Mutating an antibody against FMN-dependent NADPH-azoreductase

The target is FMN-dependent NADPH-azoreductase from Pseudoalteromonas: MATAKIIALAGSLRKNSFNQAVINHAAQLAQQQGGEVEVISLAELNLPMFDEDIEAQGVPSSAQQLKDKLRSADAILLASPEYNGSITAVLKNAIDWASRTEAGATPAFRNKVVALFAASPGGLGGLRGLNHVRDILSGIGALVLGDQLAIAGIHGFVNDQGELTDSATSEKIAGLTSQLIDVTSKLKS

The starting antibody Fv, with its heavy chain (HC) and light chain (LC) each numbered sequentially, is: VH: QVQLVQSGAEVKKPGASVKVSCKASGYTDGFFRIHWVRQAPGQGLEWMGWIFLNSSRTNYAQKVQGRVTMTADTSTSTAYMDLRSLRSDDTAVYYCARKADGSSRYVWGQGTTVTVSS VL: DIVMTQTPLSLSVTPGQPASISCKSSQSLLNVFGYNYLYWYLQKPGQPPQLLIYEVSKRASGVPDRFSGSGSGTDFTLKISRVEAEDVGIYYCMQDNFVKVTFGQGTKVEIK

Predicted structure:
């Protein structure tokens, strides 16, 4: 069975964000299920705001790194916080940089299988923002899974270290992650 | 609120196969694993494997690897456990189990008695 | 595979006296998330297992407070502060590391 190469990414710069906790958890469950997983930190990449004048002077090394990693991957575990009912500025910026395609290159998001997660303290768990993220990624050629997971009341499921500790929530994350691996493996074979 | 209802008792001869069903009813989704656990007379609980209903991905206990196949039908929320090349020591009660939605508690099916005798 | 070892395998208790059951794992159950998915079940004759304790020390709904669980890593304990007649049965520890599940051998608890 072909090993799925997976990028895990949260649309937040905060070290202890709820969405970072969810995607770290999903990444570990994917590794346990046989996936080859790399977690990307937007904070560590320190992407500048997308600007065509910056791009024209030379693609920043952090933007090129993100693009190269996505091109080499088969699938994406993506946790997207909801700001104002929509995608975060930092996640949209990462997508804007990574979707820039040089002549002759394969677009970074084309045919990537994507599993969408969101988490918030609120009752909808970031669900509204996920609809916008789905439209964005589908519009640039990603294969977004029909199932998604919006985790309401996330503050009750994390410990003081910011780690997700709820067994029932872990089961749901593992289930969506399993679906990501299954679809990815079938597409590679 | 989830309930697991299993198929009825089976009597089989050595070398045959048996397929036990486990239907999840009430409120369910496909993210949860269904576990299969058996118990031979006078013996302890033995985990056989699990299946994710939505992906049909499985993991089997080493002892039954190669003889067991677990499948799922997402349209009916039903998991199946097929055990082949039956031996007399496969005589047991077979249970399915999964976590209740929103809980760390496992819900168990009522059990299915499989008797293997010549 | 993780092996779960219970001691004792059989326990005869005078009603009203405490009981203690040990469960040891062959590997640390402290998962990559920093906690243990360790469960205790009671099985009465002819019934499926009934959950007593989940996540080491949390009592399931309806379980009396005379049942308590403790432990970490490789060593776990179920205590019954005062054994009653309805507590008779076989007790199992179980671990679920999201890869495989393992049960202990069981501890039969009887009343003297």
């Amino acid at each position: 069975m072909a090993t799925a190469k997976i990028i895990a990414l949260a649309g937040s710069l905060r070290k202890n964000s709820f969405n970072q906790a969810v995607i770290n958890h999903a990444a570990q469950l994917a590794q346990q299920q046989g996936g080859e997983v790399e977690v990307i930190s937007l904070a560590e990449l320190n992407l500048p705001m997308f600007d065509e004048d910056i791009e024209a002077q030379g693609v920043p090394s952090s933007a090129q790194q993100l693009k190269d990693k996505l091109r080499s991957a088969d699938a994406i575990l993506l946790a997207s916080p909801e700001y104002n009912g929509s995608i975060t500025a930092v996640l949209k910026n990462a997508i804007d940089w990574a979707s820039r395609t040089e002549a002759g290159a394969t677009p970074a998001f084309r045919n990537k299988v994507v599993a969408l997660f969101a988490a918030s303290p609120g009752g909808l768990g970031g669900l509204r923002g996920l609809n916008h993220v789905r439209d964005i990624l589908s519009g640039i050629g990603a294969l977004v899974l029909g199932d998604q997971l919006a985790i309401a009341g996330i503050h009750g499921f994390v410990n003081d270290q910011g780690e997700l500790t709820d067994s029932a929530t872990s089961e749901k994350i593992a289930g969506l992650t399993s679906q990501l691996i299954d679809v990815t493996s079938k597409l590679k074979s | 609120q989830v309930q697991l209802v299993q198929s009825g008792a089976e009597v089989k001869k050595p070398g045959a196969s048996v397929k036990v069903s486990c239907k999840a009813s009430g409120y369910t989704d496909g993210f949860f694993r269904i576990h299969w656990v058996r118990q031979a007379p006078g013996q302890g609980l033995e985990w056989m494997g699990w299946i994710f209903l939505n992906s049909s991905r499985t993991n089997y206990a080493q002892k039954v690897q190669g003889r067991v196949t677990m499948t799922a039908d997402t349209s009916t929320s039903t998991a199946y456990m097929d055990l082949r090349s039956l031996r007399s020591d496969d005589t047991a009660v077979y249970y399915c189990a999964r976590k209740a939605d929103g809980s760390s508690r496992y819900v168990w099916g009522q059990g299915t008695t499989v008797t293997v005798s010549s | 595979d993780i092996v779960m070892t219970q001691t004792p395998l059989s326990l005869s208790v005078t009603p009203g006296q405490p009981a203690s059951i040990s469960c040891k794992s062959s590997q640390s159950l402290l998962n990559v998330f920093g906690y243990n998915y360790l469960y205790w079940y009671l099985q009465k004759p002819g019934q499926p297992p009934q959950l007593l304790i989940y996540e080491v020390s949390k009592r399931a709904s309806g379980v009396p407070d005379r049942f308590s669980g403790s432990g970490s890593g490789t060593d776990f304990t179920l205590k019954i502060s005062r054994v009653e007649a309805e507590d008779v049965g076989i007790y199992y520890c179980m671990q679920d590391n999201f890869v495989k599940v393992t049960f202990g051998q069981g501890t039969k608890v009887e009343i003297k």

All structures here are predictions, and every change in binding is a computer model's judgment of them rather than a measurement.

Q: The first variant changes HC Ser55 to Gly and LC Tyr35 to His. How does it compare with its parent, the starting design?

A: It ranks much lower and is dropped. In the parent, HC Ser55 hydrogen-bonds to target Ser178 and rests against Asp182, while LC Tyr35 lies on target Thr165. Glycine has no hydroxyl to offer, but the variant cannot be placed reliably on the target, so the cause stays uncertain.

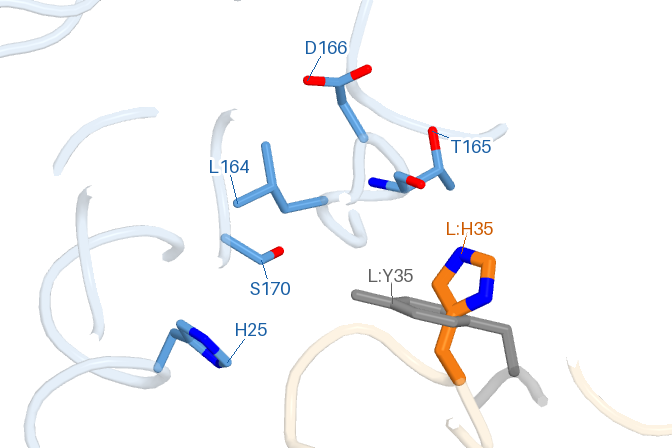
LC Tyr35 to His near target Thr165 and Ser170, with the old side chain gray, the new one orange and target residues blue. Each close-up shows one of several predicted models, with close polar atoms joined by dashes; the text follows the consensus of the predictions, so the two can differ.

Q: What follows from HC Ser103 to Asn with LC Tyr35 to Met?

A: Predicted affinity is about the same, and the parent stays. Methionine lies on target Thr165 as tyrosine does, and HC residue 103 only grazes target Ala168 either way. LC Tyr37 loses its hydrogen bond to target Ser170. An aromatic ring seems dispensable at LC position 35.

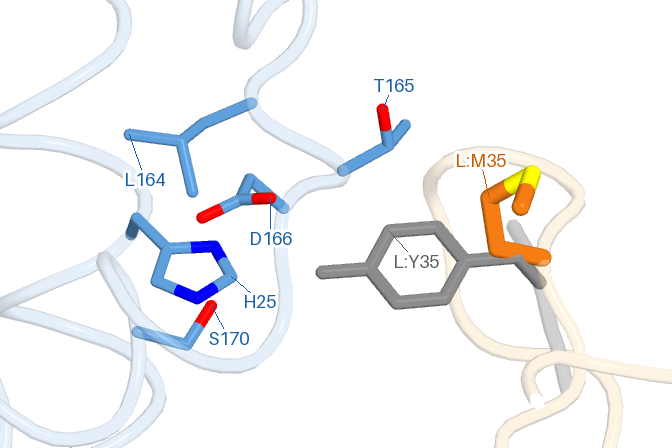
LC Tyr35 to Met near target Thr165 and Ser170.

Q: How does a variant with HC Gly30 to Asn and HC Ser104 to Asp fare?

A: It is expected to enhance affinity and becomes the parent. Where serine only brushes the target, HC Asp104 hydrogen-bonds to target Ser167 and the backbone of Ala168. A carboxylate is a good acceptor, which may outweigh the nearby negative charge of target Asp166. HC Asn30 adds faint contact with target Asp147, and neither mutation can be credited alone.

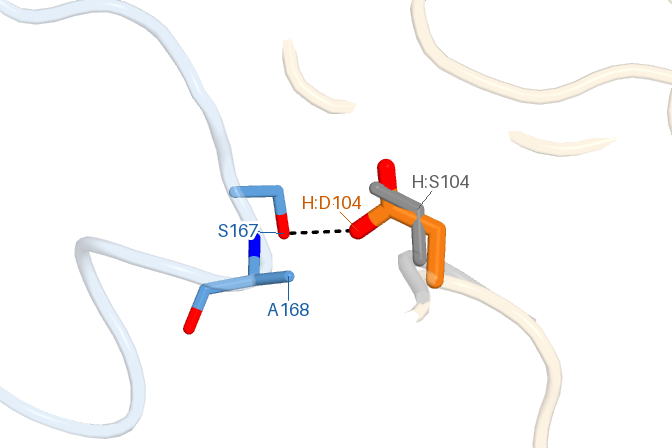
HC Ser104 to Asp beside target Ser167 and Ala168.

Q: What about HC Asp104 to Phe together with LC Tyr37 to Gln?

A: The pair ranks far lower and is not kept. Phenylalanine touches target Ser167 but cannot make the aspartate's hydrogen bonds. LC Tyr37 lies against that same serine while bonding to target Ser170 and the backbone of Thr165, whereas glutamine hardly reaches the surface. LC Tyr35 picks up a bond to target Ser170, apparently too little to compensate.

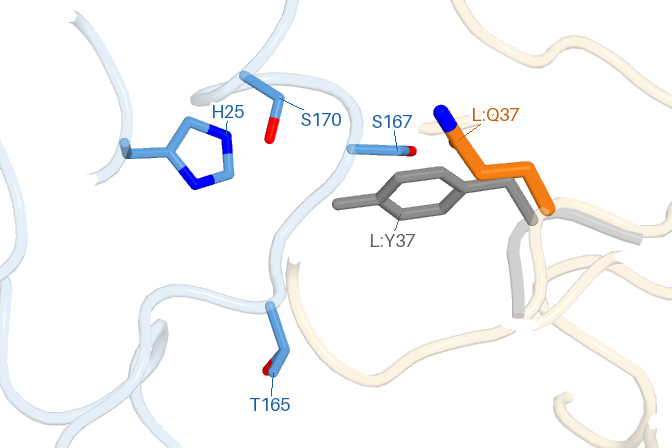
LC Tyr37 to Gln with target Thr165, Ser167 and Ser170.

Q: Where do LC Phe33 to Leu and LC Tyr35 to Gly leave the design?

A: It ranks higher, and both mutations carry forward. LC Phe33 contacts target Glu163 in the parent, while leucine settles against target His25, Gln28 and Leu29. Glycine gives up most of the contact with target Thr165. Smaller side chains may let the loop fit this helix better, though their separate effects are unknown.

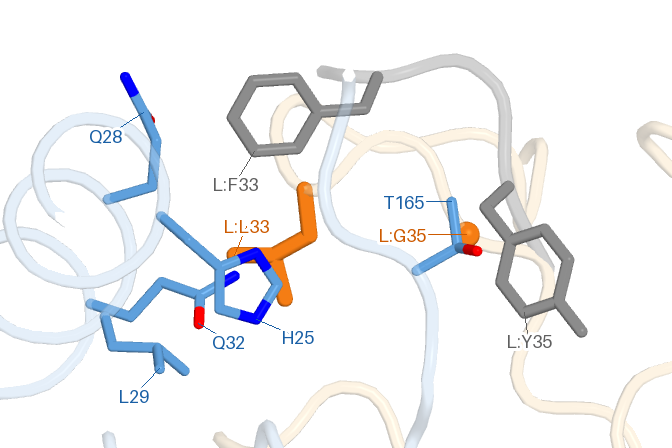
LC Phe33 to Leu and LC Tyr35 to Gly near target His25, Gln28, Leu29 and Thr165, with the old binder laid onto the new pose.

Q: Suppose LC Leu33 returns to Phe while LC Phe98 changes to Gly. What happens?

A: This is expected to reduce affinity greatly, so the parent stands. LC Phe98 spans target Leu29, Ser170, Glu171 and Ala174, and glycine holds none of these contacts. LC Phe33 also misses target Leu29. Uncovering this partly hydrophobic patch is a likely cost.

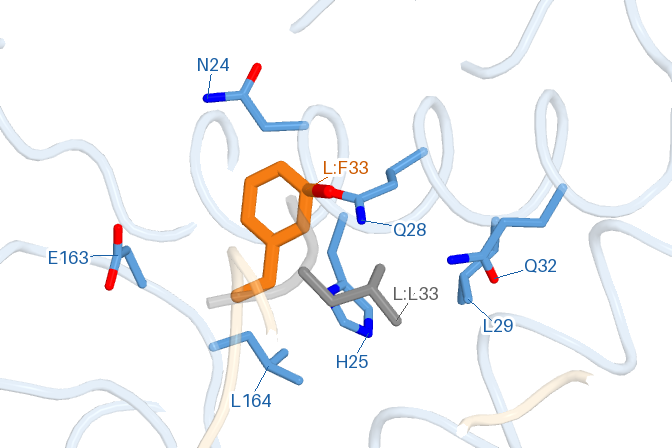
LC Leu33 to Phe beside target His25, Gln28 and Leu29.

Q: What is the effect of HC Phe32 to Arg with LC Phe98 to Asn?

A: The variant ranks far lower and is set aside. Both parent rings lie against target Glu171, and polar replacements may fail to reproduce their broad packing surfaces. The variant has no trustworthy modelled pose in which to check this.

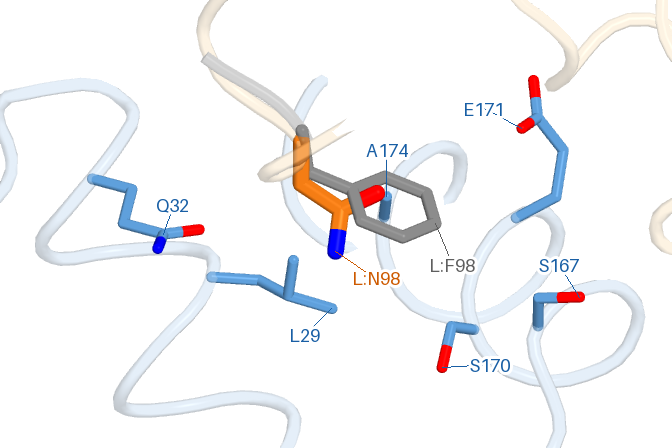
LC Phe98 to Asn near target Leu29, Glu171 and Ala174, with the variant laid onto the parent's pose.

Q: What does HC Lys99 to Leu do by itself?

A: It is expected to enhance affinity, giving a new parent. Lysine forms a salt bridge with target Glu171 and a hydrogen bond to the backbone of Ser167. Leucine trades these for packing against target Ser167 and Ala168. Burying a charge is costly, and since HC Arg33 also pairs with target Glu171, a nonpolar residue may suit this spot better. Elsewhere, HC Asn54 gains a bond to target Ser178, while HC Asp104 loses both its bond to target Ser167 and its unfavorable closeness to Asp166.

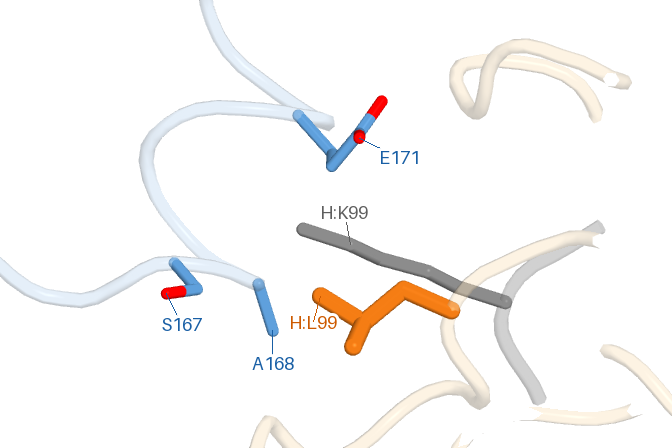
HC Lys99 to Leu with target Ser167, Ala168 and Glu171.

Q: How do LC Gly34 to His and LC Phe98 to His affect the ranking?

A: The variant ranks much lower, and neither mutation stays. LC His34 adds a hydrogen bond to target Glu163, and LC His98 adds one to target Ser170. However, the smaller, more polar ring at LC position 98 no longer covers target Glu171 and Ala174. That packing may be worth more than the new bonds.

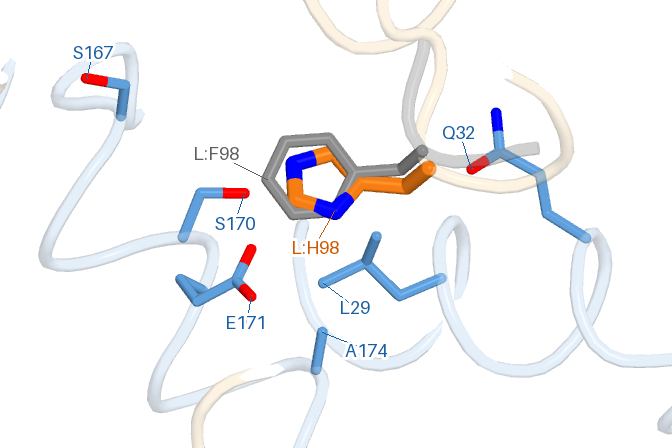
LC Phe98 to His among target Leu29, Ser170, Glu171 and Ala174.

Q: And if LC Phe98 to His is paired with HC Phe32 to Tyr?

A: This pair is expected to reduce affinity sharply and is discarded. Histidine again bonds to target Ser170 but leaves Glu171 and Ala174. HC Tyr32 keeps target Glu171 and Lys172 but loses Ala168. A new salt bridge from HC Asp29 to target Lys172 does not rescue the variant. Suspicion falls on the shared loss of LC Phe98, although no variant changes it alone.

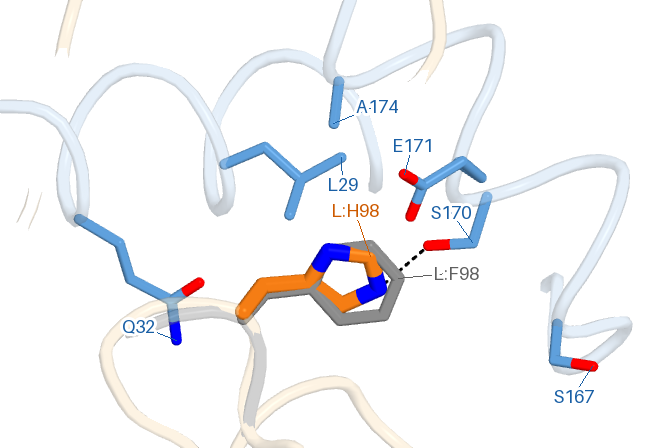
LC Phe98 to His near target Leu29, Ser170 and Ala174.

Q: What comes of HC Phe31 to Leu with LC Tyr37 to Ser?

A: The variant ranks far below the parent, which is retained. Leucine preserves contact with target Lys172, Gly175 and Leu176 but loses Asp147. Serine appears too short to replace LC Tyr37, giving up its packing and its bonds to target Ser170 and the Thr165 backbone. Lost reach at either site could explain the result.

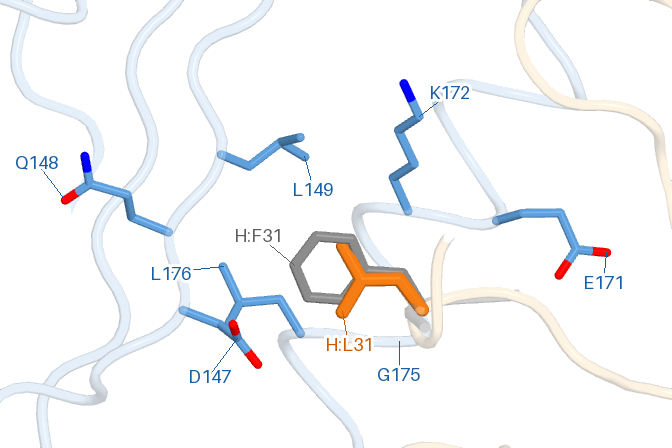
HC Phe31 to Leu with target Asp147, Lys172, Gly175 and Leu176.

Q: How does the single mutation LC Glu55 to Ile fare?

A: It is expected to reduce affinity substantially, so glutamate stays. LC Glu55 sits near the like-charged target Asp166, but it also hydrogen-bonds to the side chain and backbone of target Ser167. Isoleucine removes repulsion and bonds together, and merely skims target Thr165. The bonds seem to matter more.

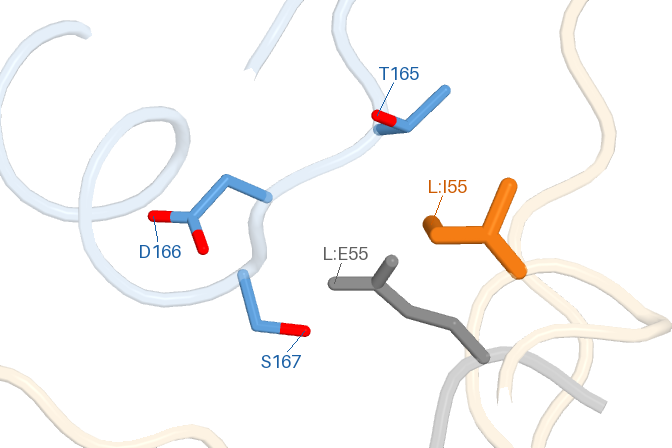
LC Glu55 to Ile beside target Thr165, Asp166 and Ser167.

Q: What happens with HC Ser56 to Ala and LC Val32 to Ile?

A: The ranking is essentially unchanged, and the parent is kept. HC residue 56 has no lasting target contact in either form. Isoleucine meets target Gln28 just as valine does, so its extra carbon appears to add little.

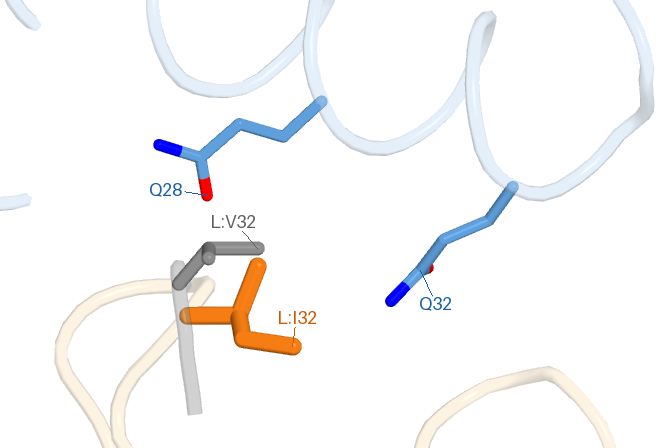
LC Val32 to Ile near target Gln28 and Gln32.

Q: What is predicted for LC Tyr39 to Arg?

A: It ranks lower and is not adopted. Both side chains hydrogen-bond to target Ser167, so that contact does not explain the difference. Arginine may shift the wider fit, since HC Phe52 loses target Gln33, HC Asn54 loses its bond to target Ser178, and LC Val32 loses target Gln28.

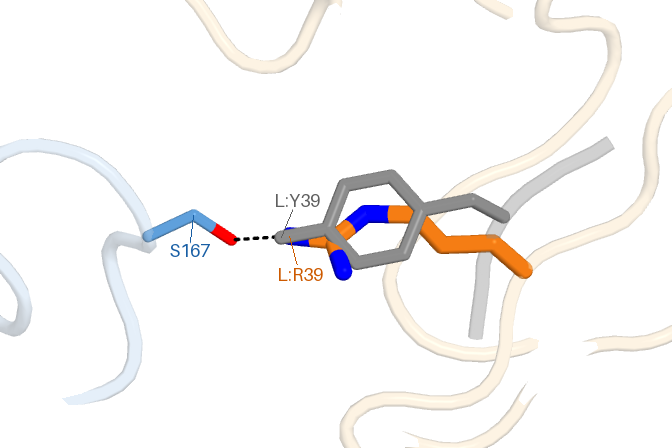
LC Tyr39 to Arg beside target Ser167.

Q: How does HC Phe52 to Met with LC Asn97 to His compare?

A: The combination is expected to reduce affinity by a wide margin, leaving the parent in place. Methionine retains target Gln33, Ala174 and Ser178 but loses Gly175, while LC residue 97 stays at the fringe of target Gln32. A flat ring may cover the helix at that glycine better than a flexible chain, though the contact changes are modest for so large a drop.

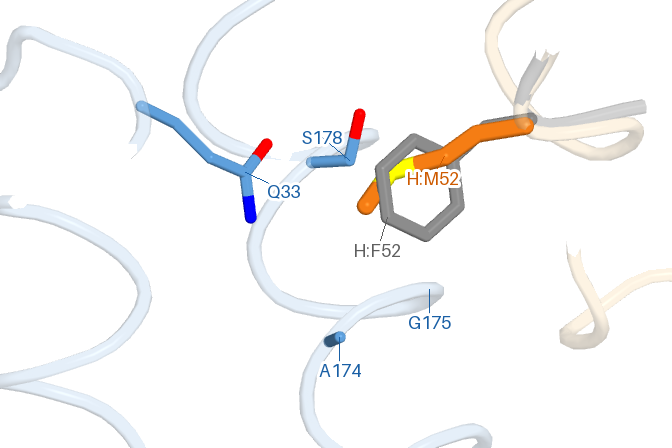
HC Phe52 to Met with target Gln33, Ala174, Gly175 and Ser178.

Q: What results from HC Arg57 to Tyr and HC Ser103 to Thr?

A: The variant ranks much lower and goes no further. Arginine bonds to the backbone of target Gln33 and stretches along Ser178, Ile181 and Asp182. Tyrosine only rests on target Gln33 and Ser178. In this parent, HC Ser103 bonds to target Asp166 and the backbones of Ser167 and Ala168, all of which threonine loses. Either loss could be responsible.

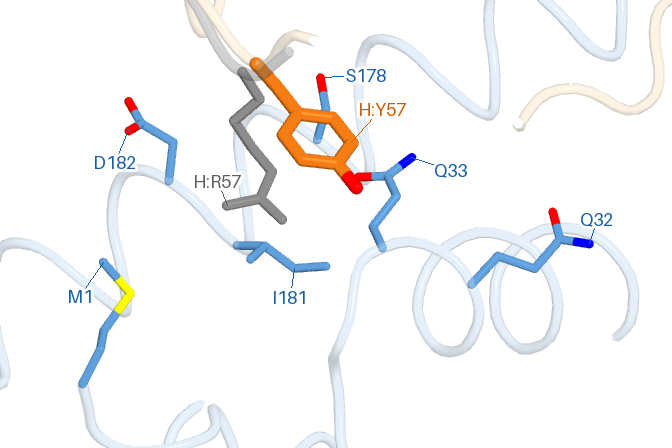
HC Arg57 to Tyr near target Gln33, Ser178, Ile181 and Asp182.

Q: What does HC Ser55 to Thr do?

A: It is expected to reduce affinity, and serine is retained. Threonine keeps the hydrogen bond to target Ser178 and adds contact with Gln179, but neighboring HC Asn54 loses its own bond to target Ser178. The added methyl group may nudge the loop out of position.

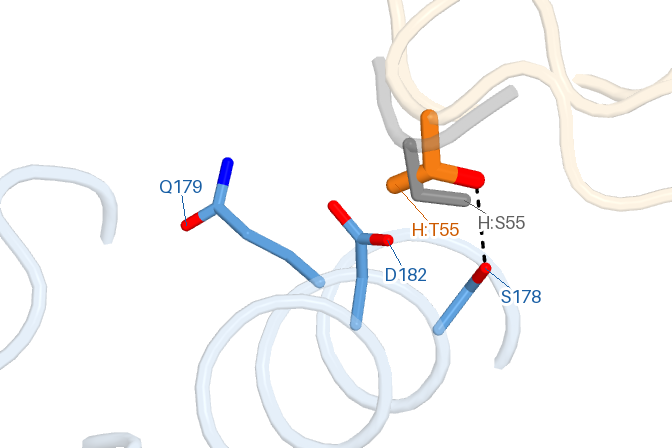
HC Ser55 to Thr beside target Ser178, Gln179 and Asp182.

The best design overall ranks far higher than the start. It carries HC Gly30 to Asn, HC Lys99 to Leu, HC Ser104 to Asp, LC Phe33 to Leu and LC Tyr35 to Gly: VH: QVQLVQSGAEVKKPGASVKVSCKASGYTDNFFRIHWVRQAPGQGLEWMGWIFLNSSRTNYAQKVQGRVTMTADTSTSTAYMDLRSLRSDDTAVYYCARLADGSDRYVWGQGTTVTVSS VL: DIVMTQTPLSLSVTPGQPASISCKSSQSLLNVLGGNYLYWYLQKPGQPPQLLIYEVSKRASGVPDRFSGSGSGTDFTLKISRVEAEDVGIYYCMQDNFVKVTFGQGTKVEIK

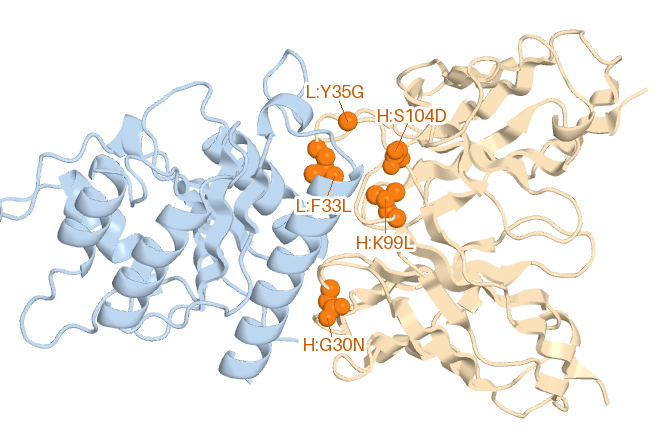
The final complex, with the target pale blue, the binder pale orange and side chains that differ from the start as orange spheres.

Against this target, the predictions favor aromatic cover along the helix that runs from Ser167 to Asp182, supplied by HC Phe31, HC Phe32, HC Phe52 and LC Phe98, although the evidence for each comes from paired mutations. They favor leucine at HC position 99, against target Ser167 and Ala168. Leucine also appears to suit LC position 33, against target His25, Gln28 and Leu29, when accompanied by LC Gly35.

Around target Thr165 to Ser170, the predictions favor well-placed hydrogen-bonding side chains, namely LC Tyr37, LC Tyr39, LC Glu55 and HC Ser103. Further along, HC Arg33 supplies a positive partner for target Glu171, the small polar HC Asn54 and HC Ser55 bond to target Ser178, and the long HC Arg57 reaches the backbone of target Gln33. The predictions weigh against shrinking the central rings or making them polar, trading their packing for extra hydrogen bonds, and removing a hydrogen-bonded carboxylate merely because a like charge is near.